# Mutating a minibinder against a PadR family regulator

The target is a PadR family transcriptional regulator from Edaphobacter bradus, one of a group of bacterial DNA-binding proteins. The site spans two helices and the neighbouring strands and loops. All structures and binding outcomes here come from computational prediction, with nothing measured at the bench.

Target sequence: MDSSVLDIFILSLLDRGHETTYDLQRQAGLSLGSTVPALRRLEAKRLITRQETFTPGSRPRNAFALTAAGRKLARNGWKPLLDSGRSDDDLEAVLRIAEMARANNAHPVEIKRFLAEASRTRLESAKVEAKAVAQKPQDYVTVRDRWSQARLQAEAKFLTDLADEYRKPTRRTR

Starting binder, 64 residues: MPRFRSLREIENVYQDMYDDIAEAFEENGEGLVAYYQRLADRAKRWFLRQVEAFLEENPEDRGR

Here is the predicted structure of the unmutated complex.
């Protein structure tokens, strides 16, 4: 299996200067249970290495450094994910792909297109599910059915609003 | 008497605790994710208590 969205996202964080498991948790909210196995996979693939880092007043810590292959994947691995239509992945993966693209200076139009397609896919799924639910007897409609439709619509609205930010000037140089 | 001289010093201790827990999880944690996550949560609560105590003794550092 190729590297996951999470694995490439971690490489991107390391390329931006984060070094330790603490940094990944602190800066990106990554859980211990996700991060440690991902770092092991990346090390096994020789995309990262361990090294010691020294901070005055602290003991040496294990830090992670990109190999040349890891750096290449950190800087380029987002593009196939953006282009391949991974827009139907869960929301967190979609957002990580978009953040990697932004951090690597993808054209805003490309990011907007990806997010808009992720929104469109969710709206289509919500319509399909609503149609299927409408064909059920009333006493067979579950709380999960209702939540799934509501969740897809809420995610789609969020993704549409976010996509609009990538085409508009949101900051001016001061 | 404050045990720490700065918020940075408190954070450095917390970082060491977190990275030690992560290392222990890597070495021993197959099937024990919840246990190691609870250890990480306890370290975070310790950190927040130290920050709170520091700010009570150093009001000028509030909001940092």
């Amino acid at each position: 299996m190729d590297s996951s969205v999470l694995d490439i996202f971690i490489l991107s964080l390391l390329d931006r200067g984060h070094e330790t498991t603490y940094d990944l948790q602190r800066q990106a909210g990554l859980s211990l249970g996700s991060t440690v196995p991902a770092l092991r996979r990346l090390e096994a693939k020789r995309l990262i290495t361990r090294q010691e880092t020294f901070t005055p007043g602290s003991r040496p810590r294990n830090a992670f450094a990109l190999t040349a292959a890891g750096r290449k994947l950190a800087r380029n691995g987002w593009k196939p994910l953006l282009d391949s239509g991974r827009s139907d992945d869960d929301l967190e993966a979609v957002l990580r792909i978009a953040e990697m693209a932004r951090a690597n200076n993808a054209h805003p139009v490309e990011i907007k297109r990806f997010l808009a397609e992720a929104s469109r896919t969710r709206l289509e799924s919500a319509k399909v599910e609503a149609k299927a639910v409408a064909q059920k007897p009333q006493d067979y409609v579950t709380v999960r059915d209702r939540w799934s439709q509501a969740r897809l619509q809420a995610e789609a609205k969020f993704l549409t609003d976010l996509a609009d930010e990538y085409r508009k000037p949101t900051r001016r140089t001061r | 008497m404050p045990r720490f001289r700065s918020l940075r010093e408190i954070e450095n201790v917390y970082q060491d605790m977190y990275d030690d827990i992560a290392e222990a999880f890597e070495e021993n944690g197959e099937g024990l994710v919840a246990y190691y996550q609870r250890l990480a949560d306890r370290a975070k609560r310790w950190f927040l208590r130290q920050v709170e105590a520091f700010l009570e003794e150093n009001p000028e550092d509030r909001g940092r």

On the target, Y22, L32 and V36 offer nonpolar surface, while R26, R40, R50, R59 and R61 supply positive charge. The binder lays its first helix across them. Each variant is built on the working design, the best so far, and compared with it.

## E11Q/D20E/E23R

The E11Q/D20E/E23R variant is predicted to lose affinity. The binder's E11 and D20 originally form salt bridges with target R26 and R59, and E23 grazes target N62. The variant has no reliable pose. Removing one acid and turning another into arginine plausibly suits this positive surface poorly.

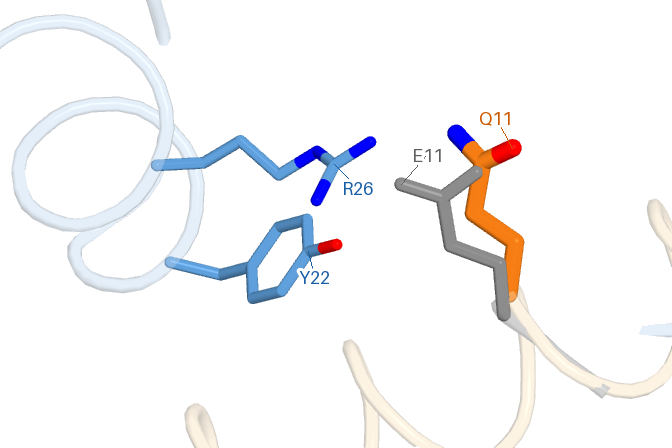
E11Q overlaid on the earlier pose near target Y22 and R26, with the old side chain gray, the new one orange and target residues blue. Only one of the repeated predictions is pictured each time, with dashes for its possible hydrogen bonds; the description keeps to bonds found in a majority of the models.

## Y18V/D19L/A22M

Y18V/D19L/A22M is expected to lower affinity. Binder Y18 had nestled among target T21, Y22, Q25 and L32, with D19 hydrogen-bonding to the Y22 backbone and A22 resting against T21. No dependable pose remains. Valine lacks the ring's reach, leucine's side chain cannot hydrogen-bond, and methionine may crowd the site.

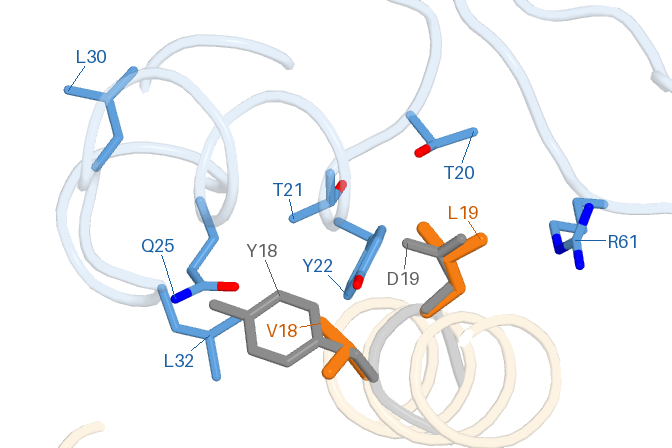
Y18V and D19L overlaid on the earlier pose near target T21, Y22, Q25 and L32.

## E11S/E23I/F25K

In the prediction, E11S/E23I/F25K looks like a worse binder than the working design. Its placement is uncertain. Serine gives up the charge that paired with target R26, isoleucine removes another acid, and lysine brings a charge where binder F25 covered the nonpolar target patch of L32, G33 and V36. Any of these could contribute.

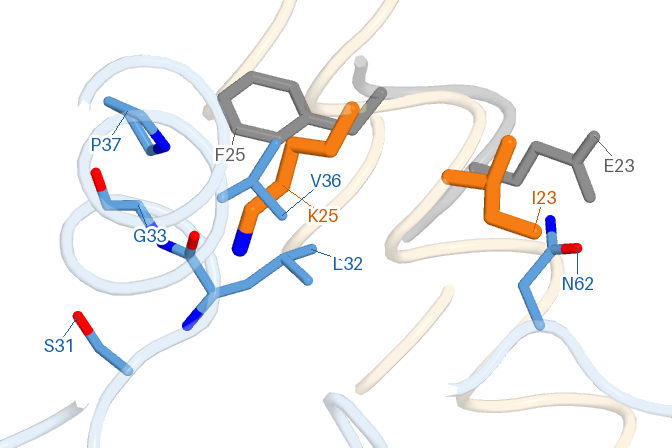
F25K and E23I overlaid on the earlier pose near target L32, G33, V36 and N62.

## F25Y

Think of F25Y as a predicted upgrade to binding. The ring still lies against target L32 and V36, though no longer G33, and binder Y14 gains a hydrogen bond to target Q25. The added hydroxyl has no evident partner, so the benefit may be indirect. F25Y enters the working design.

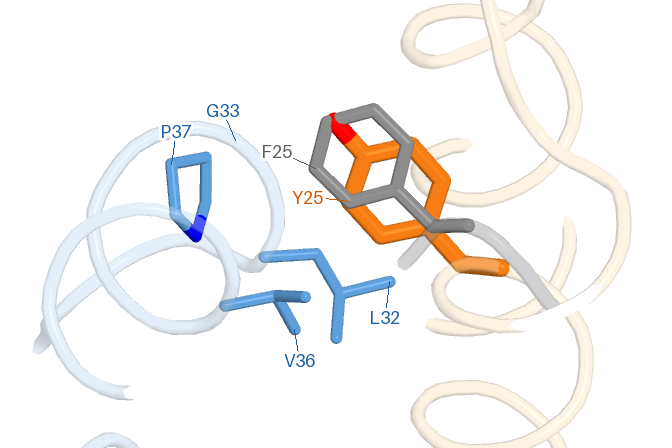
F25Y beside target L32, G33, V36 and P37.

## D19E/Q37E

The D19E/Q37E variant gains computed affinity. Binder D19 bonded only to the target's Y22 backbone, whereas the longer E19 also reaches the T21 backbone and T20, which binder Q15 releases. On the second helix, E37 keeps glutamine's hydrogen bond to the target L32 backbone and adds bonds to S31 and the G33 backbone. Binder Y25 also settles against G33.

Both sites lie near the start of a target helix, where exposed backbone NH groups typically welcome a carboxylate. That may explain the gain, and both mutations are carried forward.

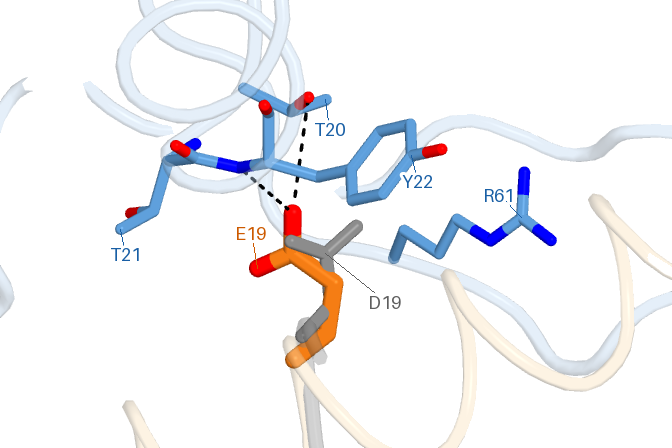
D19E beside target T20, T21, Y22 and R61.

## Y25F/L32A

Y25F/L32A is expected to leave affinity about the same. Phenylalanine covers target L32, G33 and V36 just as tyrosine does, and the binder's own position 32 has no lasting target contact either way. Binder E37 loses its bond to target S31. The hydroxyl seems dispensable in this combination, but the working design keeps Y25 and L32.

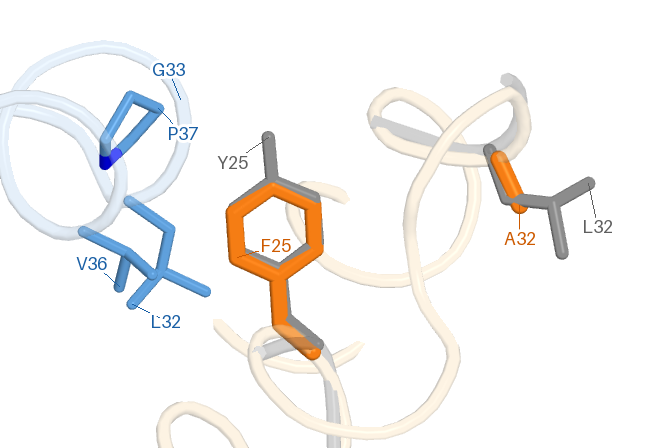
Y25F and L32A, with target L32, G33, V36 and P37.

## D16F/E19S

D16F/E19S looks like a far worse binder in the model. It yields no trustworthy pose. Phenylalanine cannot replace binder D16's salt bridge to target R61, and serine is probably too short to reach target T20, T21 and Y22 as E19 does.

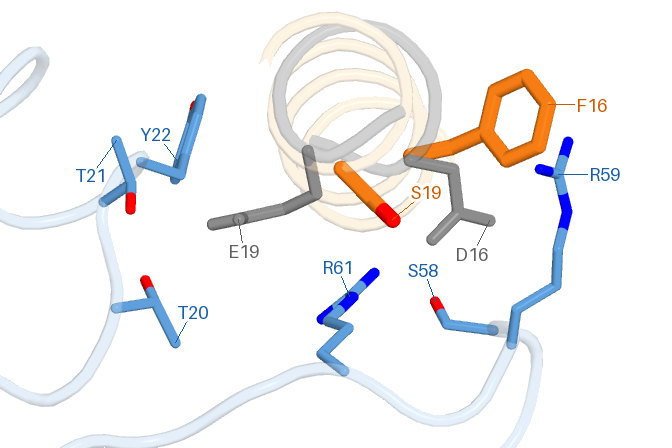
E19S and D16F overlaid on the earlier pose near target T20, T21, Y22 and R61.

## E11D/Y14F/A22L

E11D/Y14F/A22L amounts to a large predicted downgrade. Binder D11 retains its polar links to target Y22 and R26 but no longer leans on the Y22 ring. F14 lacks the hydroxyl that bonded to target Q25. Binder L22 still meets target T21, yet nearby E19 loses its hydrogen bonds to T20, T21 and Y22, perhaps displaced by the extra bulk.

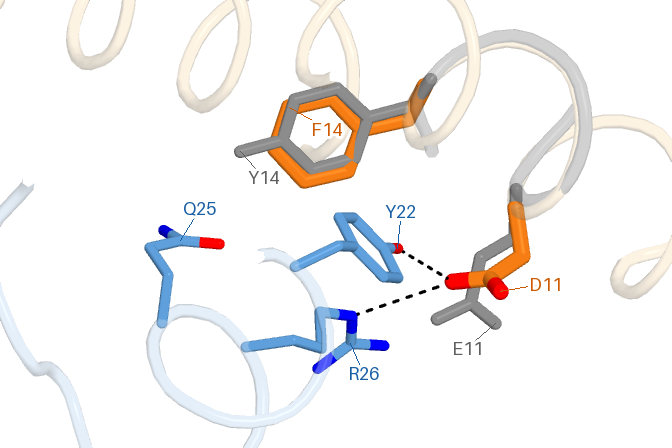
E11D and Y14F beside target Y22, Q25 and R26.

## E37A

The E37A variant suffers a steep loss of predicted affinity. Alanine cannot make binder E37's hydrogen bonds to target S31 and the L32 and G33 backbone, and the pose becomes uncertain. As a lone mutation, it points to this glutamate as an anchor.

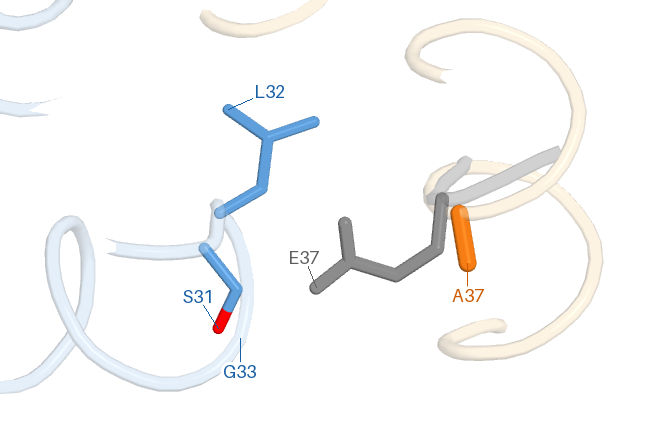
E37A overlaid on the earlier pose near target S31, L32 and G33.

## Y25D

Y25D is expected to lower affinity sharply. Where the binder's tyrosine covered target L32, G33 and V36, aspartate only skims L32 and V36. A short, charged side chain seems a poor match for this greasy patch, however useful acids are elsewhere.

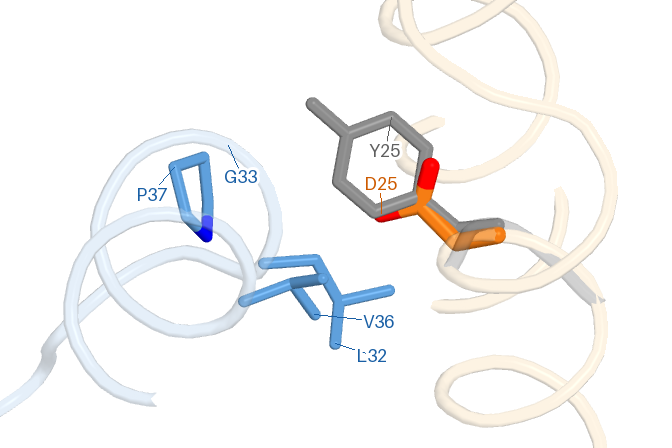
Y25D beside target L32, G33, V36 and P37.

## Y14I

The Y14I variant looks much weaker than the working design in the prediction. Binder Y14 had rested on target Y22 and hydrogen-bonded to Q25; with isoleucine, no reliable pose emerges. The branched side chain offers neither a flat ring nor a hydroxyl, and either loss could matter.

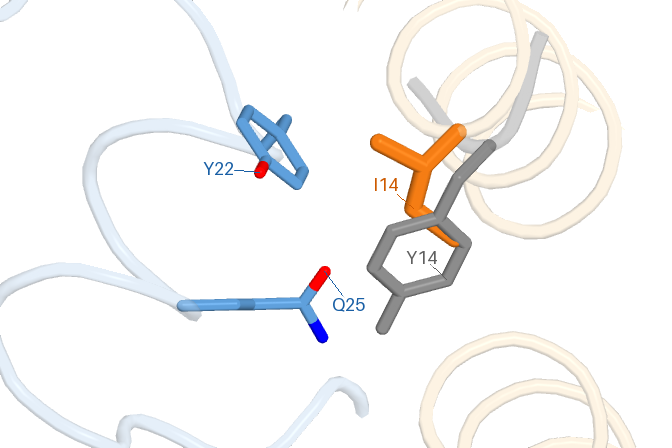
Y14I beside target Y22 and Q25.

## Q15R/Y18F/Y25M

Count Q15R/Y18F/Y25M as a major downgrade to modelled binding. Binder R15 keeps glutamine's contact with target Y22 but loses R61, possibly through charge repulsion, and R61 shifts toward binder E19 and D20. F18 preserves tyrosine's contacts, while M25 loses target G33. Binder E37 also drops its bond to the target L32 backbone. No single mutation can be blamed.

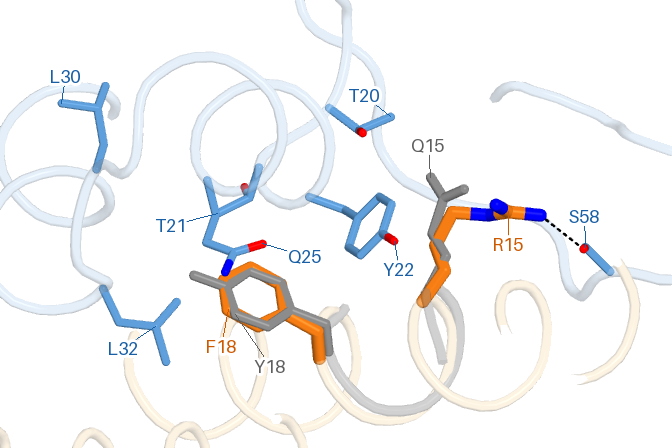
Y18F and Q15R beside target T21, Y22, Q25 and L32.

## Y25V/E26A

The Y25V/E26A variant loses predicted affinity. Valine still touches target L32 and V36 but misses G33. Alanine gives up binder E26's salt bridges to target R40 and R50, leaving only a backbone hydrogen bond to R40. Reduced coverage and lost charge pairing are both plausible causes.

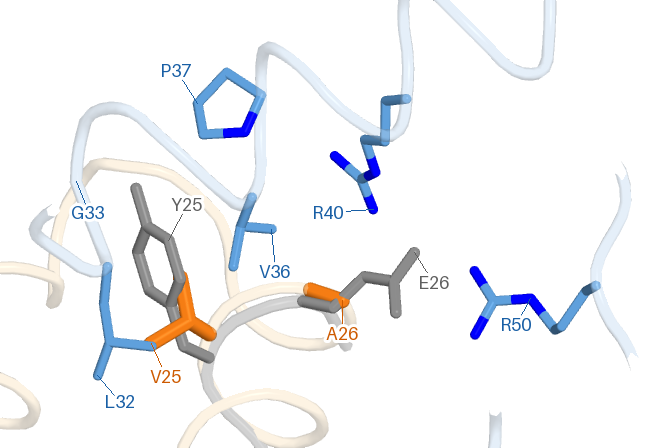
Y25V and E26A beside target L32, V36, R40 and R50.

## Q15E/Y36L/F47H

Q15E/Y36L/F47H is expected to weaken binding greatly. Binder Q15 had touched target Y22 and bonded to R61, while binder Y36 and F47 only brushed target L32 and R26. The variant has no dependable pose, and the contacts don't explain why. Changing the aromatics might disturb the binder's own fold.

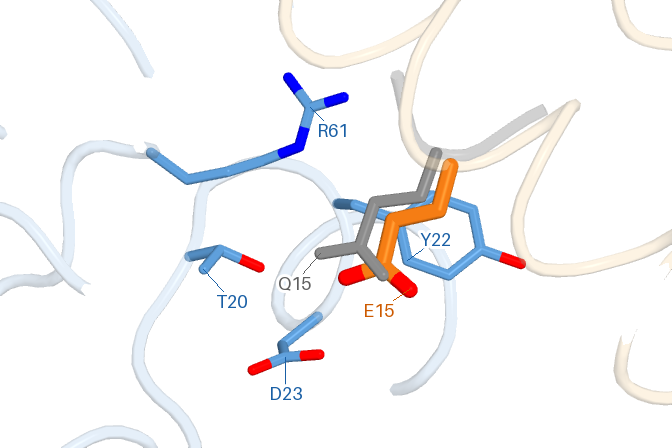
Q15E beside target T20, Y22, D23 and R61.

## Q15W/D16Y/A40W

Q15W/D16Y/A40W looks far worse as a predicted binder. Its pose is unresolved. Large rings replace binder Q15 and D16, both polar partners of target R61, and A40, which sat at the edge of target L32. Crowding and the missing salt bridge are likely factors.

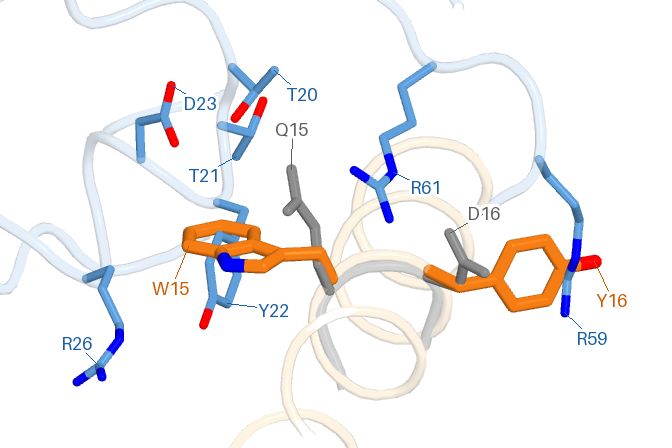
D16Y and Q15W overlaid on the earlier pose near target T20, Y22, R59 and R61.

## Q15H/E30M/D61A

Think of Q15H/E30M/D61A as an upgrade to computed binding. Binder H15 stays against target Y22 and R61 and hydrogen-bonds to T20, which binder E19 releases. In the binder's loop, E30 had no lasting contact, but M30 lies across target V36, P37 and R40, extending the nonpolar interface. Binder position 61 remains unengaged, while E23 gains a salt bridge to target R59 and a hydrogen bond to N62. The mutations share the credit, and all join the working design.

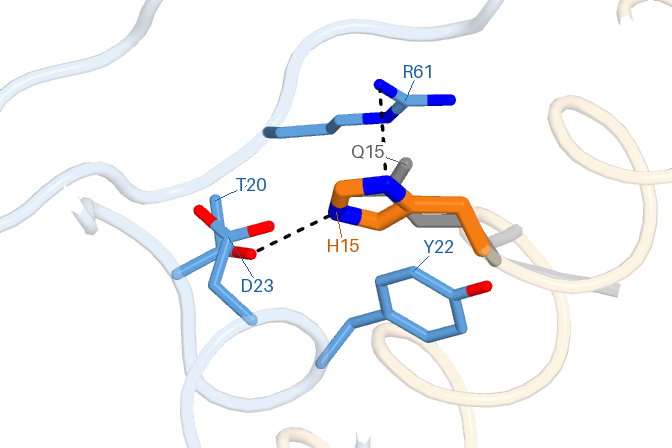
Q15H beside target T20, Y22, D23 and R61.

## E11D/N28A/E37Q

The E11D/N28A/E37Q variant gives up predicted affinity. Binder D11 keeps glutamate's contacts with target Y22 and R26, and position 28 stays clear of the target. Q37, however, loses the hydrogen bonds to the target's L32 and G33 backbone, consistent with that spot preferring a carboxylate. The links from binder Y14 to target Q25 and binder E23 to target R59 also disappear.

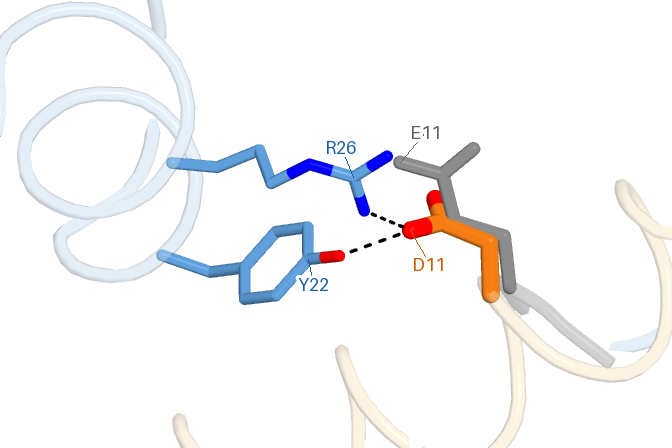
E11D beside target Y22 and R26.

## What this target wants

The best design carries Q15H/D19E/F25Y/E30M/Q37E/D61A. It is predicted to bind far better than the start, with a confidently modelled interface.

Final binder: MPRFRSLREIENVYHDMYEDIAEAYEENGMGLVAYYERLADRAKRWFLRQVEAFLEENPEARGR

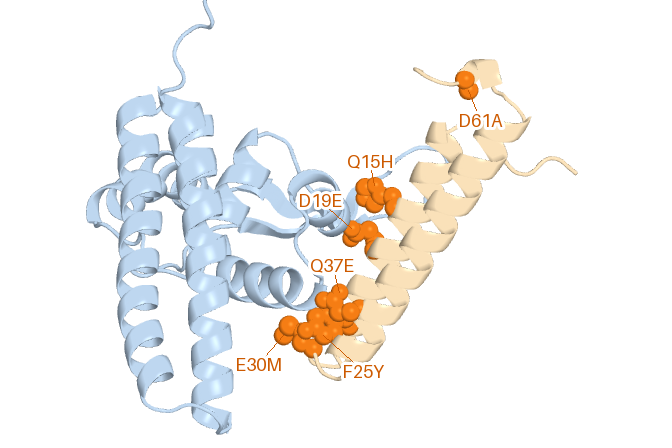
The final complex, with the target pale blue, the binder pale orange and side chains that differ from the start as orange spheres.

The predictions favor aromatic side chains along the binder's first helix: Y14 against target Y22, Y18 between target Y22 and L32, and tyrosine or phenylalanine at 25 over target L32, G33 and V36. Binder H15 fits beside target T20, and M30 extends coverage to target P37.

They also favor well-placed acids. Binder E19 and E37 bond to the target backbone, while E11 pairs with target R26, D16 with R61, D20 and E23 with R59, and E26 with R40 and R50. Many of these positions were changed only in combination, so their individual worth is uncertain.

The clearest things to avoid are isoleucine at binder position 14, aspartate at 25 and alanine at 37. More tentatively, the predictions favor keeping binder position 22 small and not placing positive charge or very large rings opposite the target's arginines.